Engineer: The target is an IrrE N-terminal-like domain-containing protein from Enterococcus, possibly just one domain of it: MEIVDLIRSLKKKFGTTDPFVLCEYLNIEVKYVDFLDNPRGRYDTILGDKIIFLSNKIKDSNDRFFICGHELGHGILHSDIASYYSLNSHSKSKTEREANQFSSLLIKELYFEDHDQYPSTVNELSSLYGLPEEYFYFLKTEKAEQCSNTDQLNAPLF

The starting minibinder is: SEAELEREVQREVHDVFTRQLGGSIPESELAAVVAGVSSDDPRVLRDEIRRAYRRLIALADEAARQ

This is the structural model for those sequences.
Amino acid sequence: MEIVDLIRSLKKKFGTTDPFVLCEYLNIEVKYVDFLDNPRGRYDTILGDKIIFLSNKIKDSNDRFFICGHELGHGILHSDIASYYSLNSHSKSKTEREANQFSSLLIKELYFEDHDQYPSTVNELSSLYGLPEEYFYFLKTEKAEQCSNTDQLNAPLF
Amino acid sequence: SEAELEREVQREVHDVFTRQLGGSIPESELAAVVAGVSSDDPRVLRDEIRRAYRRLIALADEAARQ
């Protein structure tokens, strides 16, 4: 199943793409901790219990949305792999890419949910939800088609 | 034996906890928490493991605040 289809299914089933609300519905505890700083988020399981650790440093930062969505992506897409720490470097690279794509698309839909329109610029997703610029390319749509490579960050994504 | 099975369970729990929290907690504290995981009743054992993991999370936070 494509990640876009997964996001659509989550939105249909739960009525939101807010990663914190989705965690509540999916029985995933979110806990802010002091021992975690790099990475700033981590998804763990113990005996079927699911928990996302987030750094306390991002508790009051908009970055928490993208980072929580990233870990949620691991929880939904990679839960059968047990721990992404134990994968070889190629498999880890793929699972990180998928989690970043999942969180990026989730955040795009969260913006629409919060503002009743898609953002005018990609910088709004960065400032309001912590989407890193290096992942803007996951948001490309048919309307952003065929812009020059140098203009992709400034092209309309919606 | 029961003693051998208990030590094997504790070793496996120790390995899991080390993978998840080992860099955040002194080994002596991790070992002490694992020593409390000793029940031969599977349901009690699961509760002990969950409680132990939560205790280790709290200890990791205490260590980080130092």

Analyst: All the structures and effects on binding discussed here are computed predictions, not laboratory measurements.

Engineer: Does predicted binding get worse or better with p.Ala58Glu?

Analyst: Better, most likely. Position 58 lies in the binder's third helix, and neither alanine nor glutamate keeps a steady contact with the target, so the contacts don't explain the gain. The substitution is carried forward.

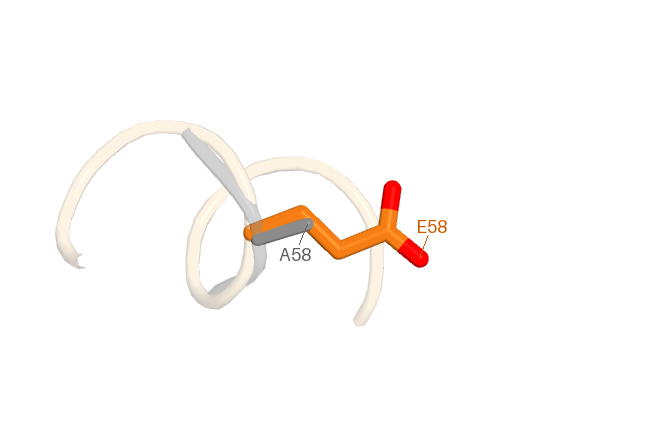
Close-up of p.Ala58Glu, with the old side chain gray and the new one orange; target residues, blue in these close-ups, are too distant to appear here. These views use one predicted model apiece and draw its polar contacts as dashes; the description keeps to bonds found in a majority of the models.

Engineer: Does p.Arg54Gly improve the modelled fit with the target?

Analyst: No, predicted binding worsens. Arg54, in the third helix, forms a salt bridge with target Glu29 that glycine cannot make. The binder also loses hydrogen bonds from Arg50 to the target's Leu47 backbone and from Tyr53 to target Asp44, along with Arg65's packing on target Asp34. Glycine's flexibility may loosen the helix, compounding the loss of charge. Arg54 stays.

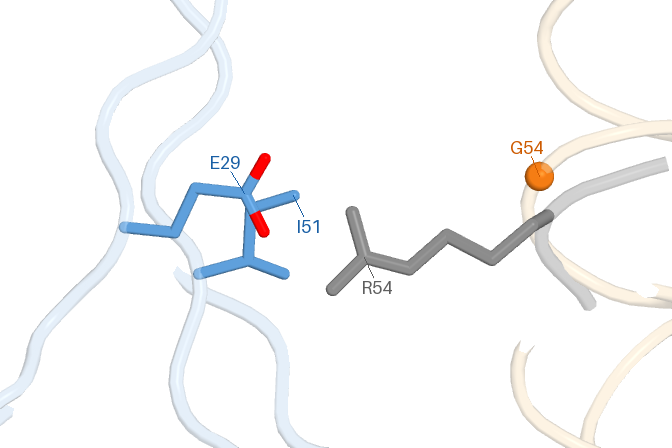
Close-up of p.Arg54Gly with target Glu29 and Ile51.

Engineer: Is p.Gln20Arg+p.Arg50Phe+p.Arg54His+p.Asp61Glu predicted to strengthen or weaken binding?

Analyst: To weaken it greatly, leaving no reliable binding pose. In the best design so far, first-helix Gln20 hydrogen-bonds with target Arg42 and Thr45 through backbone atoms and rests on Asp44. In the third helix, Arg50 and Arg54 pair with target Asp49 and Glu29, while Asp61 hydrogen-bonds to the backbone of target Asp34 and Phe35. Disturbing so much polar pairing is plausibly costly, but no single substitution can be blamed. None is kept.

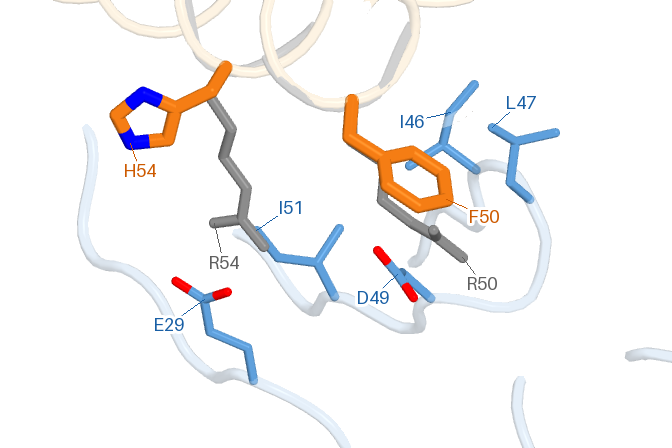
Close-up of p.Arg50Phe+p.Arg54His, laid onto the earlier design's pose, with target Glu29, Ile46, Leu47, Asp49 and Ile51.

Engineer: Does p.Arg54Asp+p.Ala60Trp+p.Asp61Ile+p.Ala64Val match, exceed or fall short of the best design so far?

Analyst: It falls far short in the prediction, with no dependable placement on the target. All four positions are in the third helix. Aspartate would put a negative charge where Arg54 pairs with target Glu29, and isoleucine cannot supply Asp61's side-chain hydrogen bonding. Ala60 and Ala64 both lie against target Phe35, where larger groups might crowd. These possible causes can't be separated, and the mutant is dropped.

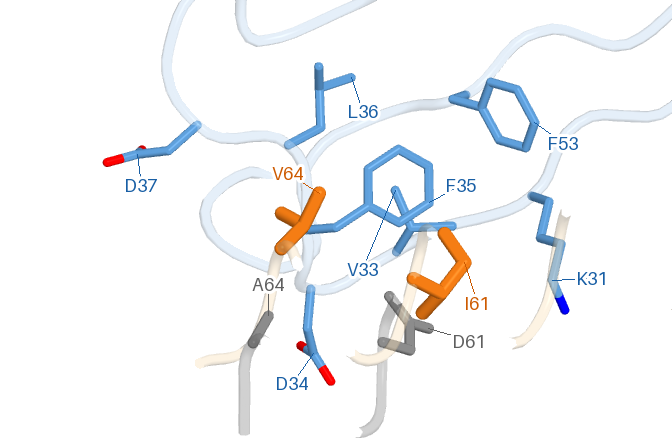
Close-up of p.Asp61Ile+p.Ala64Val, laid onto the earlier design's pose, with target residues including Val33, Asp34, Phe35 and Asp37.

Engineer: Is p.Ile49Thr expected to be a stronger binder?

Analyst: No, a much weaker one. Ile49, in the third helix, packs against target Ile46 and Leu47, whereas threonine reaches only Leu47. A smaller, more polar side chain probably covers this hydrophobic patch poorly, and a new contact between binder Arg19 and target Tyr85 doesn't compensate. Ile49 stays.

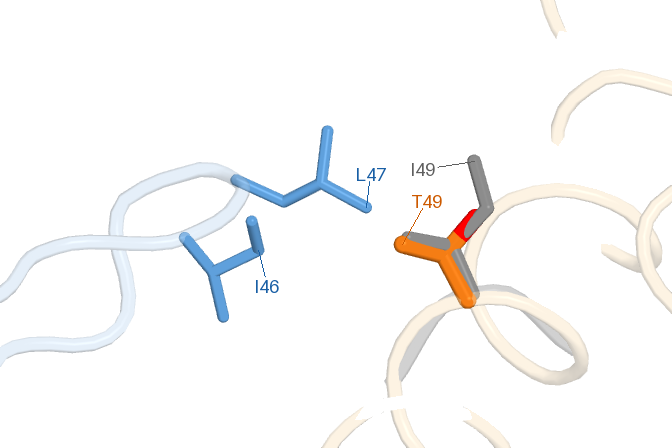
Close-up of p.Ile49Thr with target Ile46 and Leu47.

Engineer: After p.Arg46Ile, does the binder attach better than before?

Analyst: No, it is predicted to attach far less well. Arg46, in the third helix, leans on target Leu47, and with isoleucine the binder has no trustworthy pose. Arginine's long, flexible stem may reach that leucine in a way a short, branched side chain cannot. Arg46 is retained.

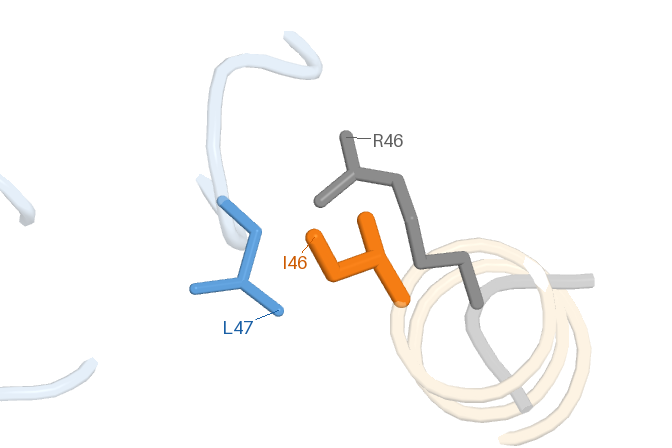
Close-up of p.Arg46Ile with target Leu47.

Engineer: Does binding get worse or better with p.Leu21Phe?

Analyst: Better, according to the prediction. Both residues pack against target Phe35 from the first helix, but an aromatic ring may offer a broader surface for it. Binder Tyr53 also gains contact with target Ile51. Phe21 joins Glu58 in the best design so far.

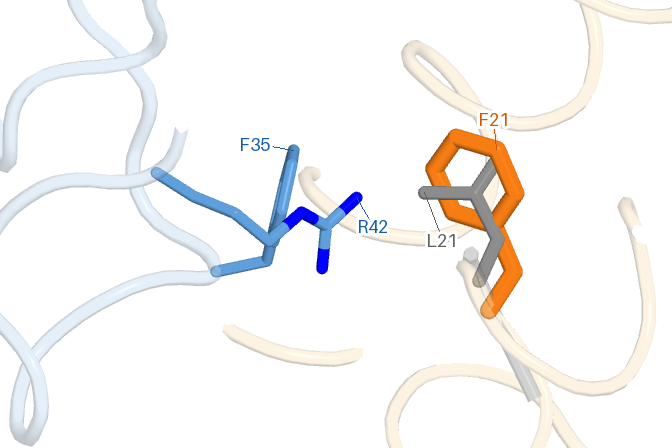
Close-up of p.Leu21Phe with target Phe35 and Arg42.

Engineer: Does p.Arg54His+p.Ala60Ile+p.Asp61Arg+p.Arg65Tyr improve complementarity?

Analyst: No, predicted binding worsens sharply, and no convincing pose remains. These third-helix substitutions replace the arginines that form salt bridges with target Glu29 and Asp34, add bulk beside target Phe35, and remove the aspartate that bonds to the target's backbone. This mutant alone can't show which matters most, and it is set aside.

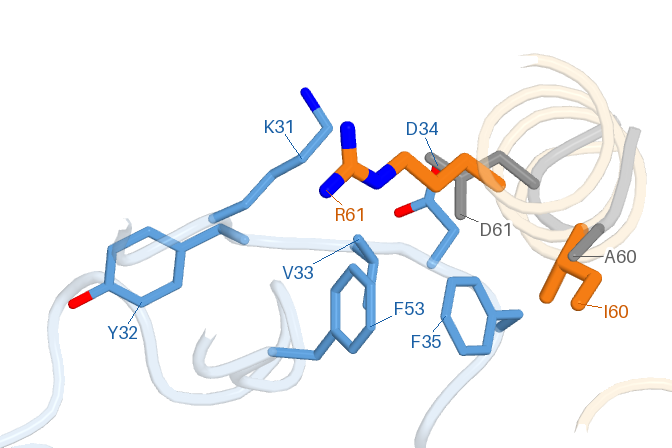
Close-up of p.Ala60Ile+p.Asp61Arg, laid onto the earlier design's pose, with target residues including Lys31, Val33, Asp34 and Phe35.

Engineer: Is p.Phe21Val predicted to strengthen or weaken binding?

Analyst: To weaken it. Valine has no steady target contact, so this first-helix position loses its hold on target Phe35. Next door, binder Gln20 now packs on target Arg42 but loses its backbone hydrogen bond there and its contact with Asp44. The order of phenylalanine, then leucine, then valine suggests that reach and hydrophobic surface count here. Phe21 stays.

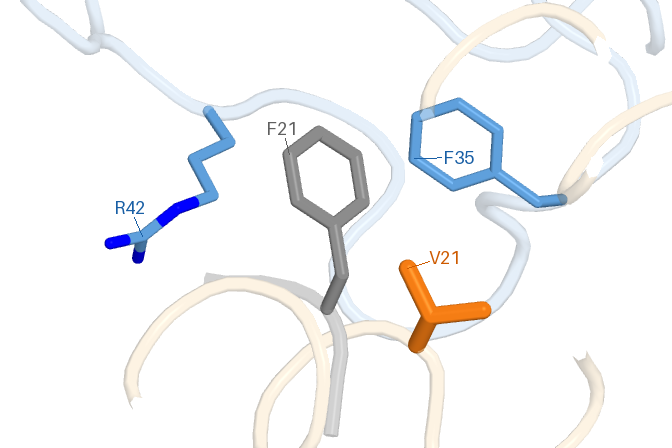
Close-up of p.Phe21Val with target Phe35 and Arg42.

Engineer: How does p.Ile57Val measure up to the best design so far?

Analyst: Its predicted binding falls short. Valine still touches target Lys31 and Phe53 from the third helix, as isoleucine does, but binder Phe21 loses contact with target Phe35. Being one carbon smaller may loosen the packing enough to shift the binder. Ile57 is kept.

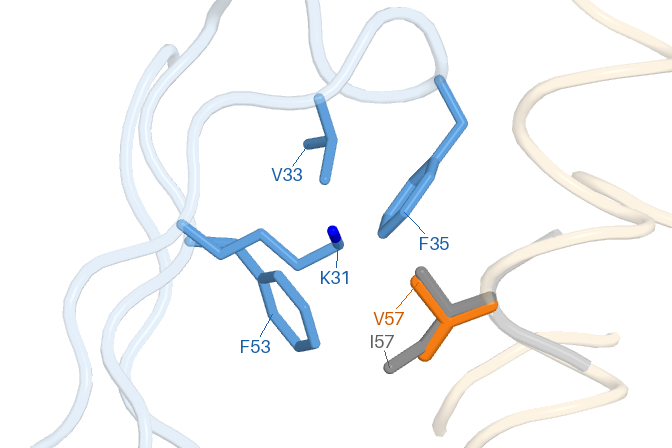
Close-up of p.Ile57Val with target Lys31, Val33, Phe35 and Phe53.

Engineer: Is p.Arg50Tyr a stronger binder?

Analyst: No, it is predicted to be far weaker, without a credible pose. From the third helix, Arg50 packs on target Leu47, hydrogen-bonds to its backbone and forms a salt bridge with target Asp49. An uncharged, rigid ring probably can't combine those roles, which would also apply to the phenylalanine in the earlier combined mutant. Arg50 stays.

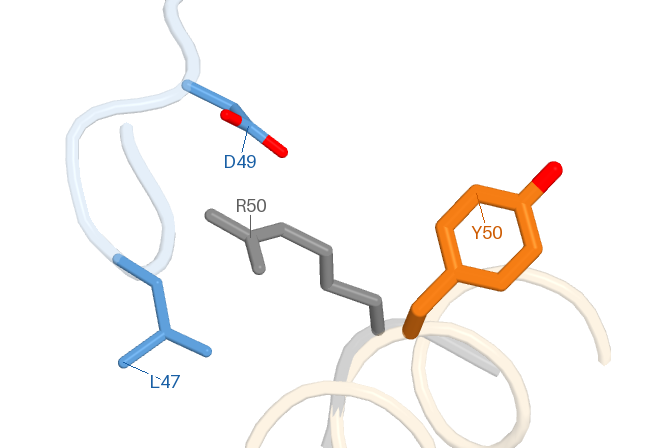
Close-up of p.Arg50Tyr, laid onto the earlier design's pose, with target Leu47 and Asp49.

Engineer: Does the binder attach better after p.Phe17Met?

Analyst: No, much less well in the prediction. Phe17, in the first helix, only grazes target Ile46, while methionine packs against it. Binder Val13 also gains contact with target Leu47, as binder Arg46 loses it. These shifts hardly explain so large a drop, though the ring may help hold the binder's helices in position. Phe17 remains.

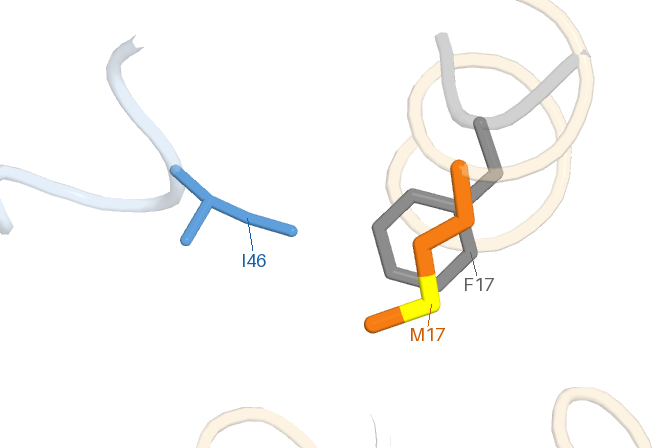
Close-up of p.Phe17Met with target Ile46.

Engineer: Is predicted binding worse or better with p.Ala64Arg?

Analyst: Most likely neither. Near the end of the third helix, arginine keeps alanine's contacts with target Asp34 and Phe35 and adds a salt bridge to target Asp37. It also comes close to the positively charged target Lys57, so attraction and repulsion may cancel. Ala64 is kept.

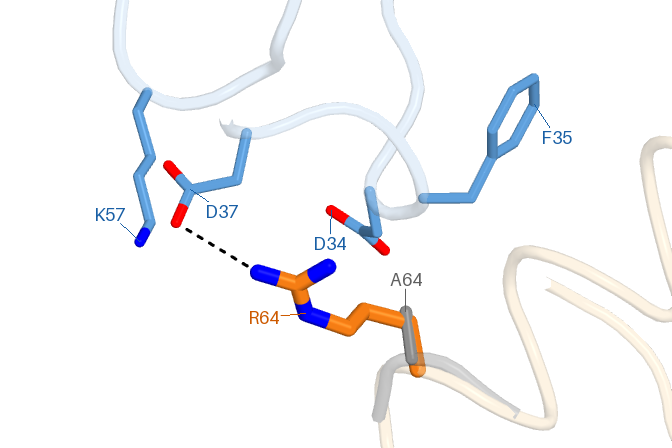
Close-up of p.Ala64Arg with target Asp34, Phe35, Asp37 and Lys57.

Engineer: Does p.Asp61Tyr improve the fit at the interface?

Analyst: No, predicted binding becomes far worse, and the pose is no longer reliable. Asp61 nestles against target Val33 and Asp34 and hydrogen-bonds to the backbone of Asp34 and Phe35. Tyrosine removes the like charge near Asp34, but is probably too bulky to reproduce that close arrangement. Asp61 stays.

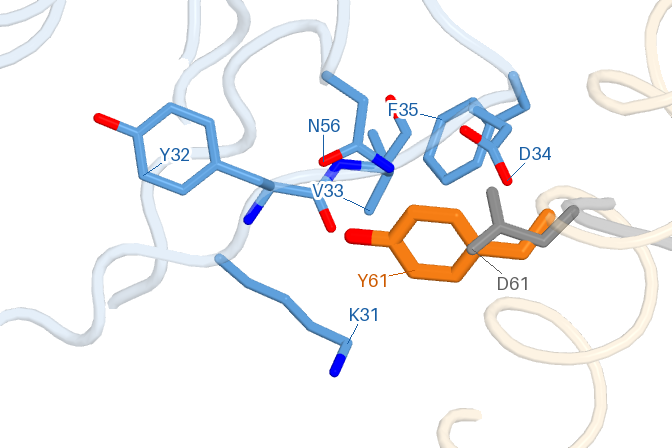
Close-up of p.Asp61Tyr, laid onto the earlier design's pose, with target residues including Val33, Asp34, Phe35 and Asn56.

Engineer: Is p.Ser24Asp predicted to strengthen or weaken binding?

Analyst: Neither; it stays about the same. In the best design so far, this loop serine just brushes target Phe35. Aspartate brushes both Phe35 and target Arg42 without forming a salt bridge, so the position seems peripheral. Ser24 is retained.

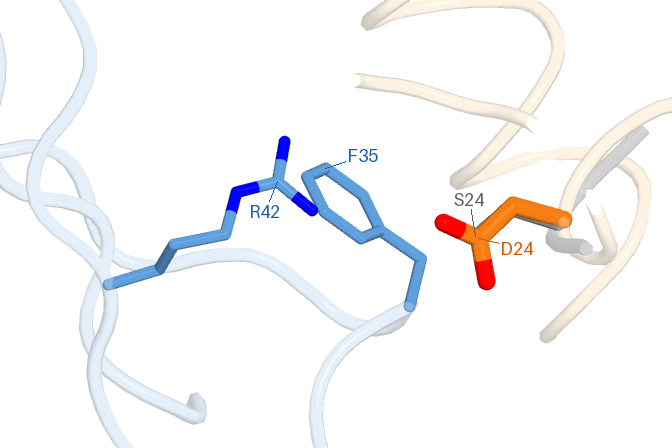
Close-up of p.Ser24Asp with target Phe35 and Arg42.

Engineer: Does p.His14Phe+p.Ser28Glu+p.Asp40Ser+p.Ala63Leu match, exceed or fall short of the best design so far?

Analyst: It exceeds it in predicted binding. The positions lie in the first helix, second helix, a loop and third helix, respectively, and none steadily touches the target before or after. An effect on the binder's own fold is possible, but the contacts give no explanation and no single substitution can take the credit. All four are carried forward.

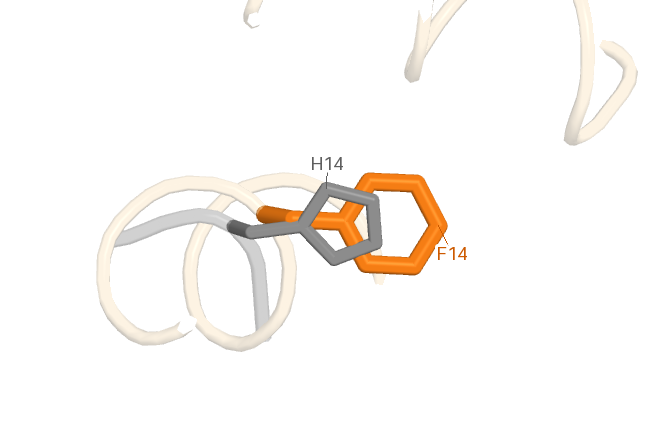
Close-up of p.His14Phe, with no target residue near enough to be drawn.

Engineer: Is p.Asp61Arg expected to bind more strongly?

Analyst: No, far more weakly, with no dependable pose. A positive charge near target Asp34 might seem helpful, but arginine cannot accept hydrogen bonds from the target's backbone as aspartate can. Tyrosine alone also fares badly here, as do the combined mutants carrying glutamate, isoleucine or arginine. This suggests that aspartate's short reach and bonding geometry outweigh the nearby like charge. Asp61 stays.

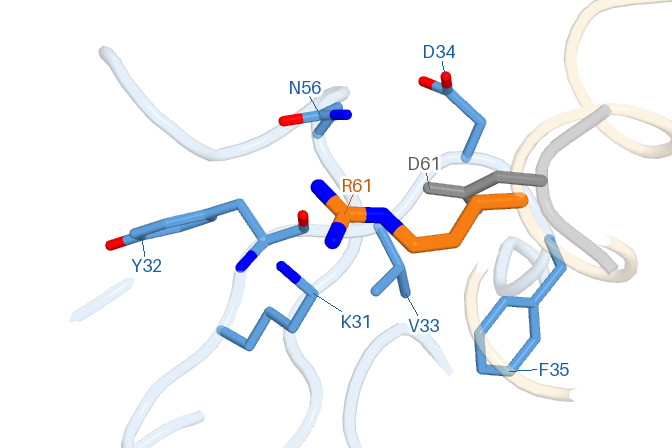
Close-up of p.Asp61Arg, laid onto the earlier design's pose, with target residues including Val33, Asp34, Phe35 and Asn56.

Engineer: Which design comes out best overall?

Analyst: The one carrying p.His14Phe+p.Leu21Phe+p.Ser28Glu+p.Asp40Ser+p.Ala58Glu+p.Ala63Leu. It is predicted to bind far better than the starting design, with a confidently modelled interface. Its sequence is: SEAELEREVQREVFDVFTRQFGGSIPEEELAAVVAGVSSSDPRVLRDEIRRAYRRLIELADELARQ

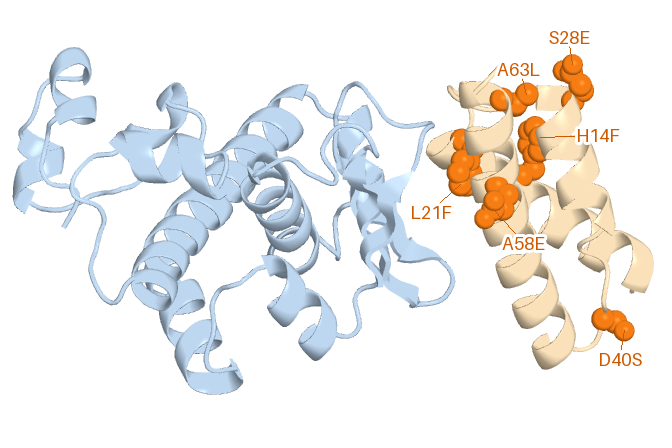
The whole final complex, with the target pale blue, the binder pale orange and side chains that differ from the start shown as orange spheres.

Engineer: What does this target want from a binder?

Analyst: The predictions favor hydrophobic cover on the target's strands and adjoining loops, supported by well-placed polar groups. On the binder, that means an aromatic residue at 21 against target Phe35, Ile49 against Ile46 and Leu47, and Ile57 against Lys31 and Phe53. Arg46 is favored beside target Leu47, and Phe17 matters despite its light contact.

They also favor Arg50 and Arg54 opposite target Asp49 and Glu29, and the short Asp61 against the backbone of target Asp34 and Phe35. Binder Gln20, Tyr53 and Arg65 add polar contacts, though none is changed alone. Positions 24 and 64 tolerate the single substitutions tried, and changes away from the interface can help.

The changes to avoid, on these predictions, are shrinking the hydrophobic side chains, replacing the arginines at 46, 50 or 54, and giving up Asp61 for a bulkier residue, even one whose charge seems to suit the target better.